# Design review: a nanobody against a DUF1311 domain-containing protein

This site on the DUF1311 domain-containing protein from a Deltaproteobacteria bacterium is largely polar. Its strands and loops present acidic side chains, lysines and exposed backbone around a few hydrophobic residues. A binder that covers such a surface has to replace the hydrogen bonds those groups make with water.

Target sequence: MRRLLTFAILMAPLCASAEYLDVIQGKYKEKCSLQNYVAMKNDFNEQWGKSHGYRAEIADAVQSDDLASVYWIGHCASAESFGKAWDTWRTELSDPKSVAAKLNERFEKCVTNGSRRGYDLH

Starting nanobody (VHH): QVQLVETGGGLVQAGGSLRLSCAASGNISSFEAMGWYRQAPGKQRELVAAIKRGGRILYADSVQGRFTISRDNAKNAVYLQMNSLTPEDTAVYFCNAQPVASDDDIDEDDYWGQGTQVTVSS

Predicted structure:
Amino acid sequence: MRRLLTFAILMAPLCASAEYLDVIQGKYKEKCSLQNYVAMKNDFNEQWGKSHGYRAEIADAVQSDDLASVYWIGHCASAESFGKAWDTWRTELSDPKSVAAKLNERFEKCVTNGSRRGYDLH
Amino acid sequence: QVQLVETGGGLVQAGGSLRLSCAASGNISSFEAMGWYRQAPGKQRELVAAIKRGGRILYADSVQGRFTISRDNAKNAVYLQMNSLTPEDTAVYFCNAQPVASDDDIDEDDYWGQGTQVTVSS
């Protein structure tokens, strides 16, 4: 009696790397607001983030002992994808006419950054 | 240096009302948030109500619909109208003010009032 081997020759690849979160704590400077920061985040996503595999969101505090902090949450497909985006961002900042440099100048006028932490999202 | 001055605590029967007031004094930078936290014996301090600099109002779920926070921007003062009080509202109420960031310092501490006792008898 011949046995049919249902051999899954193409086993699903190893589980893909976890989605990576790039989480930056900040506080508004006096001349900046949540509305300003959200607008800057939208411009960042459109002008830079989408083309580098980096999508940003803004998290505002509502149930916290720290209501003054605001969080930038960057989403990348993996820690490697984040690393590539980060290297590109830093390289572009050396040119003050680059899109990255112009965006960064706006961020620096809006928020003072504190901690930056990376997470694997599960 | 900022000082927070609280008034309006005391003893009240269940179903009664109290109004808390808190004003900042001294040299004042803008606050990102101002409001009240409370701590009952044996419990952690929790947010009660706050107003953010942009006007957004936050309430703990347990006080929503019973408490009303308001602000006088000219006085850097906030007020908490507490209606329909229950014994579970018994706590020390602390005024809190959370400053905006300076250009280069995210780590400025919050300002806290001395606390005022609210006691709701059954």
């Amino acid at each position: 009696m011949r046995r049919l081997l249902t051999f899954a020759i193409l086993m699903a690849p190893l589980c893909a790397s976890a989605e990576y979160l790039d989480v930056i704590q900040g506080k508004y400077k006096e001349k900046c607001s949540l509305q300003n920061y959200v607008a800057m985040k939208n411009d960042f996503n459109e002008q830079w983030g989408k083309s580098h595999g980096y999508r940003a969101e803004i998290a505002d505090a509502v149930q916290s002992d720290d209501l003054a902090s605001v969080y930038w949450i960057g989403h990348c497909a993996s820690a490697e994808s984040f690393g590539k985006a980060w290297d590109t961002w830093r390289t572009e900042l050396s040119d003050p006419k680059s899109v990255a440099a112009k965006l960064n100048e706006r961020f620096e006028k809006c928020v003072t950054n504190g901690s930056r932490r990376g997470y694997d999202l599960h | 240096q900022v000082q927070l001055v609280e008034t309006g605590g005391g003893l009240v029967q269940a179903g009664g009302s109290l109004r808390l007031s808190c004003a900042a004094s001294g040299n004042i930078s803008s606050f990102e948030a101002m409001g009240w936290y409370r701590q009952a014996p044996g419990k952690q301090r929790e947010l009660v109500a706050a107003i953010k600099r942009g006007g957004r109002i936050l309430y703990a779920d347990s006080v929503q619909g019973r408490f009303t926070i308001s602000r006088d921007n000219a006085k850097n003062a906030v007020y908490l109208q507490m209606n329909s009080l229950t014994p579970e509202d018994t706590a020390v109420y602390f005024c809190n003010a959370q400053p905006v960031a300076s250009d280069d310092d995210i780590d400025e501490d919050d300002y806290w009032g001395q606390g005022t006792q609210v006691t709701v008898s059954s």

Numbering is sequential along each chain and follows no antibody scheme. All structures and binding effects described here are predicted by computation, and none is measured.

In the starting model, the binder's CDR3 lies along target residues Q25 to E30 and T112 to G114. CDR2 meets the target stretch from D60 to L67 and also reaches target E30 and C32, while CDR1 touches target Y28, E30, L67 and A68. Each variant is made from the best design so far, called the baseline, and compared with it.

## Q98V

Binder Q98, in CDR3, hydrogen-bonds to the backbone of target D65, L67 and A68 and rests against D66 and L67. With valine here, predicted binding is much weaker, and the starting design remains the baseline.

The variant cannot be placed on the target with confidence. Valine is shorter than glutamine and has no amide, so the loss of those hydrogen bonds is the likely cause.

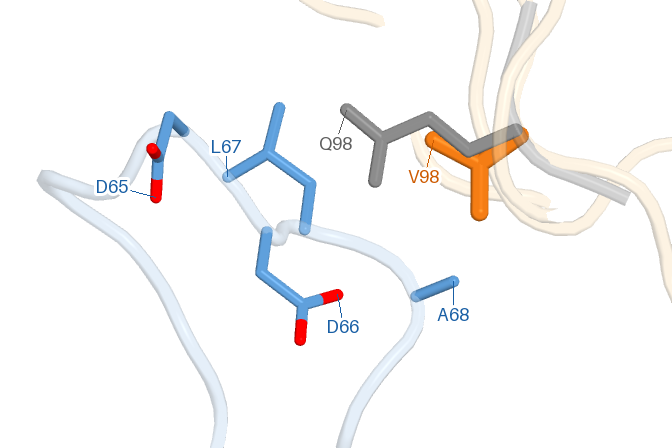
Q98V laid onto the earlier design's pose, with the old side chain in gray, the new one in orange and target D65, D66, L67 and A68 in blue. In every panel, a dashed line is a polar contact in that particular model; the description keeps to bonds found in a majority of the models.

## S102N

Binder S102, also in CDR3, uses its backbone to hydrogen-bond to target T112. Asparagine leaves predicted binding about the same and is not carried forward. N102 makes the same bond, which suggests that the side chain matters little here.

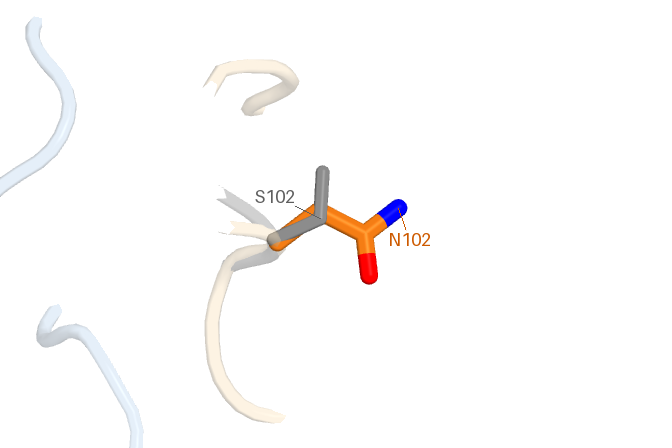
The S102N mutation, with no target residue near enough to draw.

## A101V

Binder A101 sits against target K27 and forms a backbone-to-backbone hydrogen bond with target Y28. The valine variant is a poorer predicted binder and is set aside.

V101 still touches K27, but the bond to Y28 is gone, as are those from binder S30 to target E30 and from binder S102 to target T112. A branched side chain probably keeps CDR3 from lying close to the target strand.

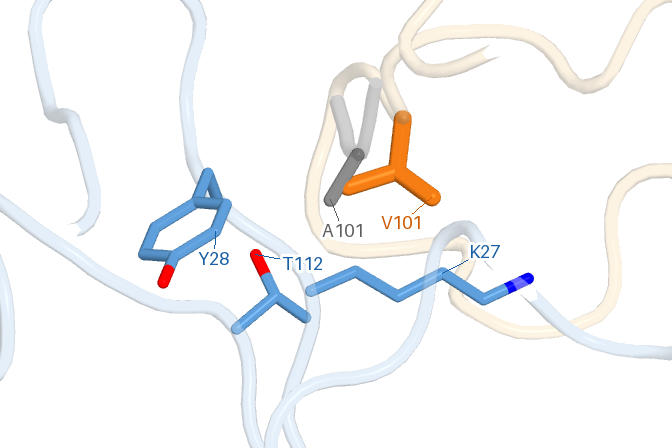
A101V beside target K27, Y28 and T112.

## S102G

This mutation removes the side chain from binder S102, whose backbone bonds to target T112. Predicted binding is essentially unchanged, and the baseline keeps serine. Glycine preserves the bond just as asparagine does, supporting the view that this position contributes through its main chain.

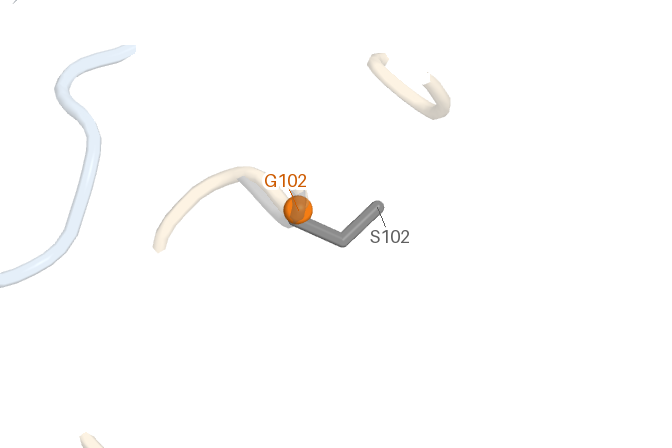
The S102G mutation, with no target residue within drawing range.

## R53E

Binder R53, in CDR2, hydrogen-bonds to the backbone of target E30 and C32. Glutamate is predicted to impair binding severely, so arginine stays.

No reliable pose emerges for this variant. A glutamate side chain cannot donate hydrogen bonds to backbone carbonyls, and it would bring negative charge close to target E30. Either effect could contribute.

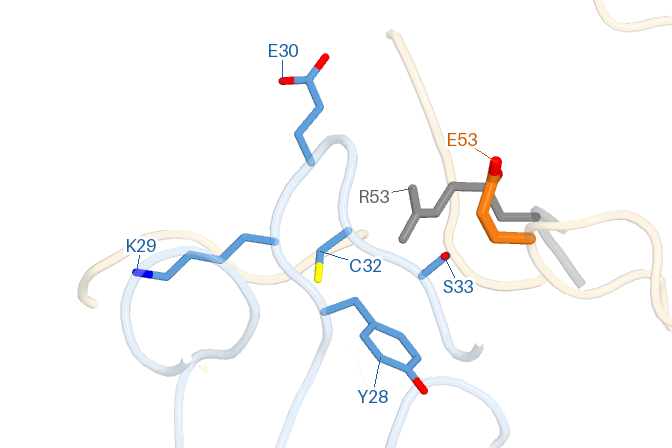
R53E with target Y28, K29, E30, C32 and S33.

## A33Y, S102N and I106W

Binder A33 touches target L67, and binder S102 bonds to target T112. Binder I106 lies across target Q25 to K27 and T112 to G114, with a backbone hydrogen bond to K27. Together, the three mutations are predicted to weaken binding greatly, and none is kept.

The modelled complex is too uncertain to show new contacts. Since S102N alone is neutral, crowding by one or both large aromatic residues seems plausible, but the variant does not separate their effects.

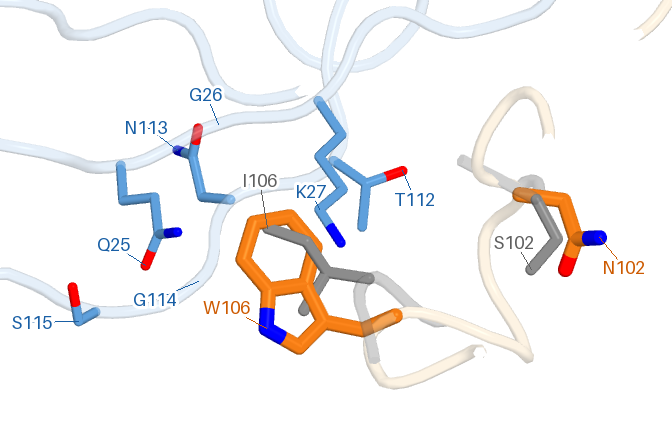
I106W and S102N with target Q25 to K27 and T112 to S115.

## S30R

Binder S30, in CDR1, lies against target E30 and hydrogen-bonds to it. Arginine at this position is predicted to improve binding, and S30R becomes part of the baseline.

R30 only grazes target E30, so direct contacts do not explain the gain. One possibility is longer-range attraction between the added positive charge and the acidic groups of the site.

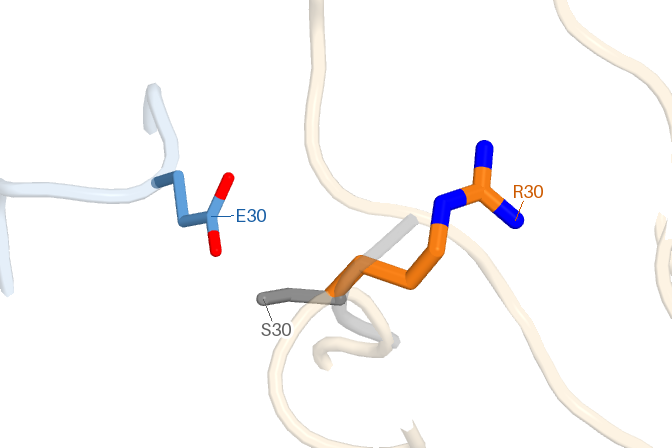
S30R next to target E30.

## Y59R

Binder Y59, in CDR2, makes only marginal contact with target Q63. The arginine variant is about as good a predicted binder as the baseline, which retains tyrosine. R59 has no consistent contact with the target, so added positive charge apparently does not help at every position.

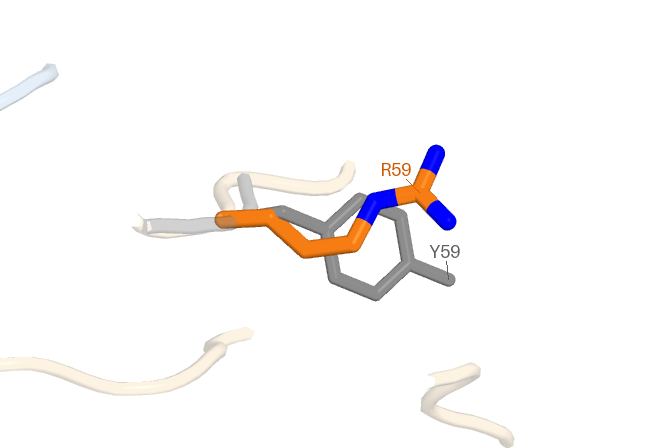
The Y59R mutation, with no target residue close enough to show.

## G54S, L58I and D105T

Binder L58 rests on the hydrophobic pair of target V62 and L67, while binder G54 and D105 have no stable target contacts. The combination is predicted to strengthen binding, and all three mutations join S30R in the baseline.

I58 touches only V62, S54 stays clear of the target, and T105 brushes target T112. Binder R56 trades its salt bridge with target D60 for contact with V62, and binder I106 picks up contact with target Q25. Binder Y37 and K52 lose their packing against target D65 and L67, respectively, and binder E32 comes close to the like charge of target D60.

These mixed changes offer no clear explanation. Removing an aspartate from the very acidic CDR3 may help, but no single mutation can be credited.

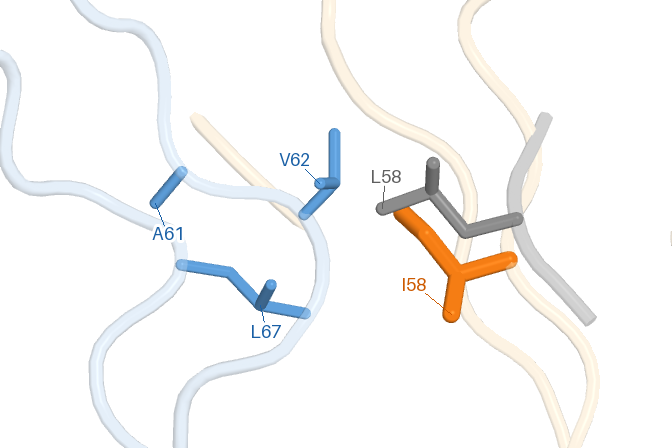
L58I with target A61, V62 and L67.

## I58L, D103K and E108V

In this baseline, binder I58 contacts target V62, binder D103 forms a salt bridge with target K29, and binder E108 has no regular partner on the target. The triple mutation is predicted to diminish binding and is not adopted.

L58 reaches both V62 and L67 again, K103 makes a backbone hydrogen bond to target T112, and V108 skims target K27. Binder Q98 regains its bond to the target D65 backbone. However, the salt bridge disappears, along with a hydrogen bond that the baseline makes from binder S29 to target E30. Reversing the charge opposite K29 is a plausible cost, though it is not tested alone.

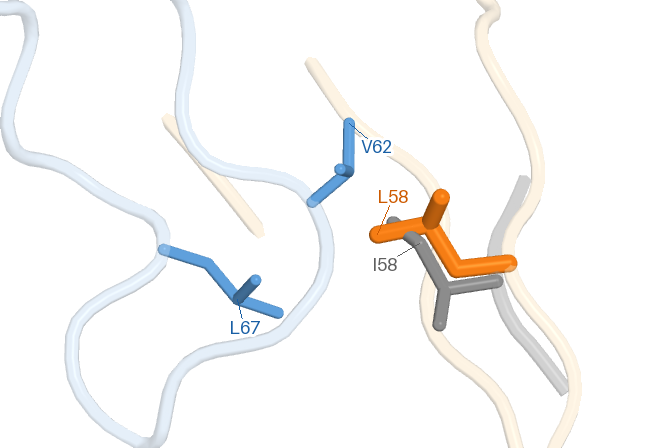
I58L with target V62 and L67.

## Q98H, A101R and I106P

All three positions lie in CDR3. Binder Q98 bonds to the backbone of target L67 and A68, and binder A101 pairs with the backbone of target Y28. Binder I106 covers target Q25, K27, T112 and G114 and bonds to K27 through its backbone. The variant is a far poorer predicted binder, and the baseline stands.

There is no trustworthy pose to inspect. Histidine may not reproduce glutamine's bonds, arginine may crowd the strand, and proline constrains the backbone and lacks an amide hydrogen. Their separate contributions are unknown.

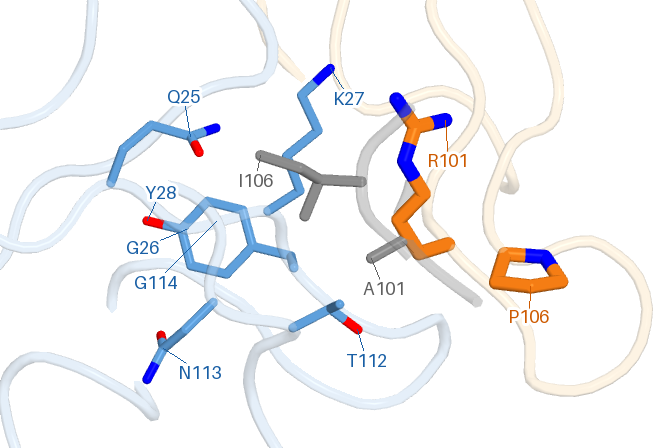
A101R and I106P with target Q25 to Y28 and T112 to G114.

## M34V

Binder M34, in CDR1, makes no sustained contact with the target. Predicted binding is weaker with valine, so methionine is retained.

V34 does not engage the target either, but contacts shift elsewhere. Binder R30 gains a salt bridge with target E30, and binder Y37 gains contacts with target S64 and D65. Binder S29 loses its bond to target E30, and binder V100 loses contact with target K29. This position usually points into a nanobody's core, so a smaller residue may alter how the loops are supported.

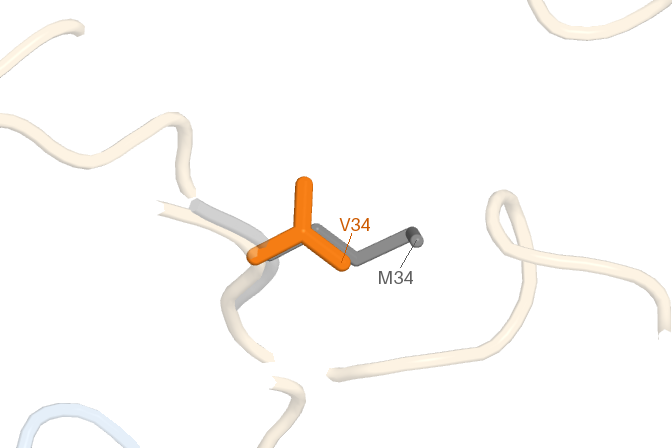
The M34V mutation, with no target residue near enough to appear.

## I58L, S102G and E108V

Binder I58 touches target V62, the backbone of binder S102 bonds to target T112, and binder E108 lacks a steady contact. This set is predicted to impair binding and is dropped.

L58 again spans V62 and L67, G102 keeps the backbone bond, and V108 just reaches target K27. Binder Q98 and I106 gain contacts with target D65 and G26, respectively, while binder S29, V100 and I106 lose theirs with target E30, K29 and T112. Both poorer variants containing I58L also contain E108V. That casts suspicion on the pair and cautions against blaming D103K alone for the earlier result.

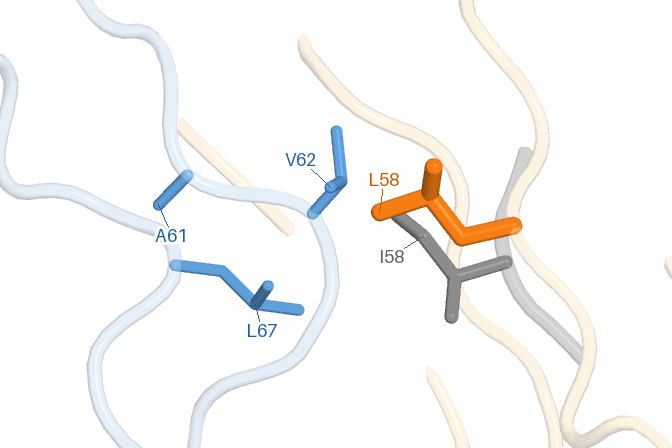
I58L with target A61, V62 and L67.

## A50G, R56Q and D104S

Binder R56 lies against target V62, while binder A50 and D104 make glancing contacts with target L67 and T112, respectively. With all three mutated, predicted binding is much weaker, and the baseline is unchanged.

G50 and S104 keep those light contacts, and Q56 only grazes target D60 and V62. Binder Y37 gains a bond to the target D65 backbone, but binder K52 loses its bond to the target L67 backbone, and binder S29 its bond to target E30. A looser, less positive CDR2 beside the acidic loop could explain the drop, although no mutation is isolated.

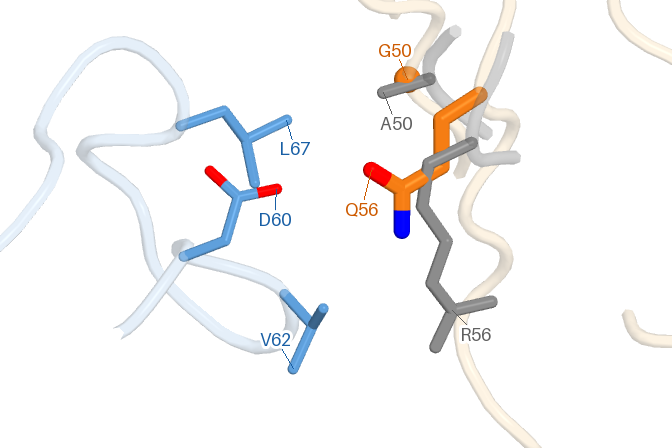
R56Q and A50G with target D60, V62 and L67.

## R53H

Binder R53 still hydrogen-bonds to the backbone of target E30 and C32 in this baseline. Histidine is predicted to weaken binding and is not kept.

H53 makes only faint contact with target S33. Binder R30 takes over the bonds to the E30 and C32 backbone, while binder S29 loses its bond to target E30. This substitution by R30 may cushion the loss. Taken with R53E, the result suggests that position 53 needs arginine's reach, charge and hydrogen-bond donors.

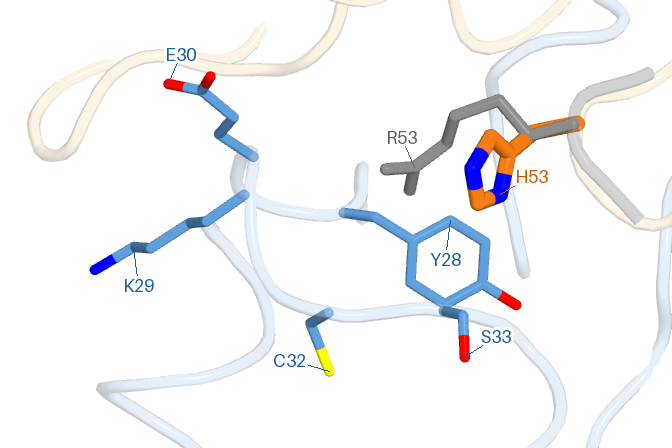
R53H with target Y28, K29, E30, C32 and S33.

## The design with S30R, G54S, L58I and D105T

The best design overall carries these four mutations and is a much better predicted binder than the starting nanobody. Confidence in its modelled interface is moderate.

Final sequence: QVQLVETGGGLVQAGGSLRLSCAASGNISRFEAMGWYRQAPGKQRELVAAIKRSGRIIYADSVQGRFTISRDNAKNAVYLQMNSLTPEDTAVYFCNAQPVASDDTIDEDDYWGQGTQVTVSS

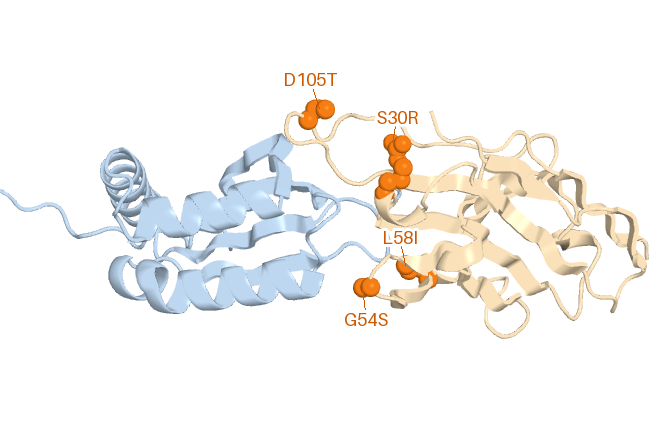
The whole final complex, with the target in pale blue, the binder in pale orange and the side chains that differ from the start as orange spheres.

## What this target wants from a binder

The predictions favor a binder that satisfies the target's exposed backbone. Single mutations support glutamine at binder position 98 for target L67 and A68, arginine at 53 for target E30 and C32, and a small alanine at 101 for pairing with target Y28. They also favor arginine over serine at binder position 30 and methionine over valine at 34, probably for indirect reasons.

Other preferences rest on modelled contacts and combined mutations, so they are less certain. Binder K52 and D103 supply complementary charges to target D60 and K29. Binder R56 and I58 cover target V62, binder A33 fits against target L67, and binder I106 lays an aliphatic side chain across the strands bearing target K27 and T112. Binder position 102 tolerates asparagine or glycine, and 59 tolerates arginine, without predicted gain.

The predictions argue against removing the hydrogen-bonding groups at binder positions 53 and 98, placing an acid at 53, or adding a branched side chain at 101. More tentatively, they disfavor large aromatics at 33 and 106, proline at 106, I58L together with E108V, and trimming positions 50, 56 and 104 at once.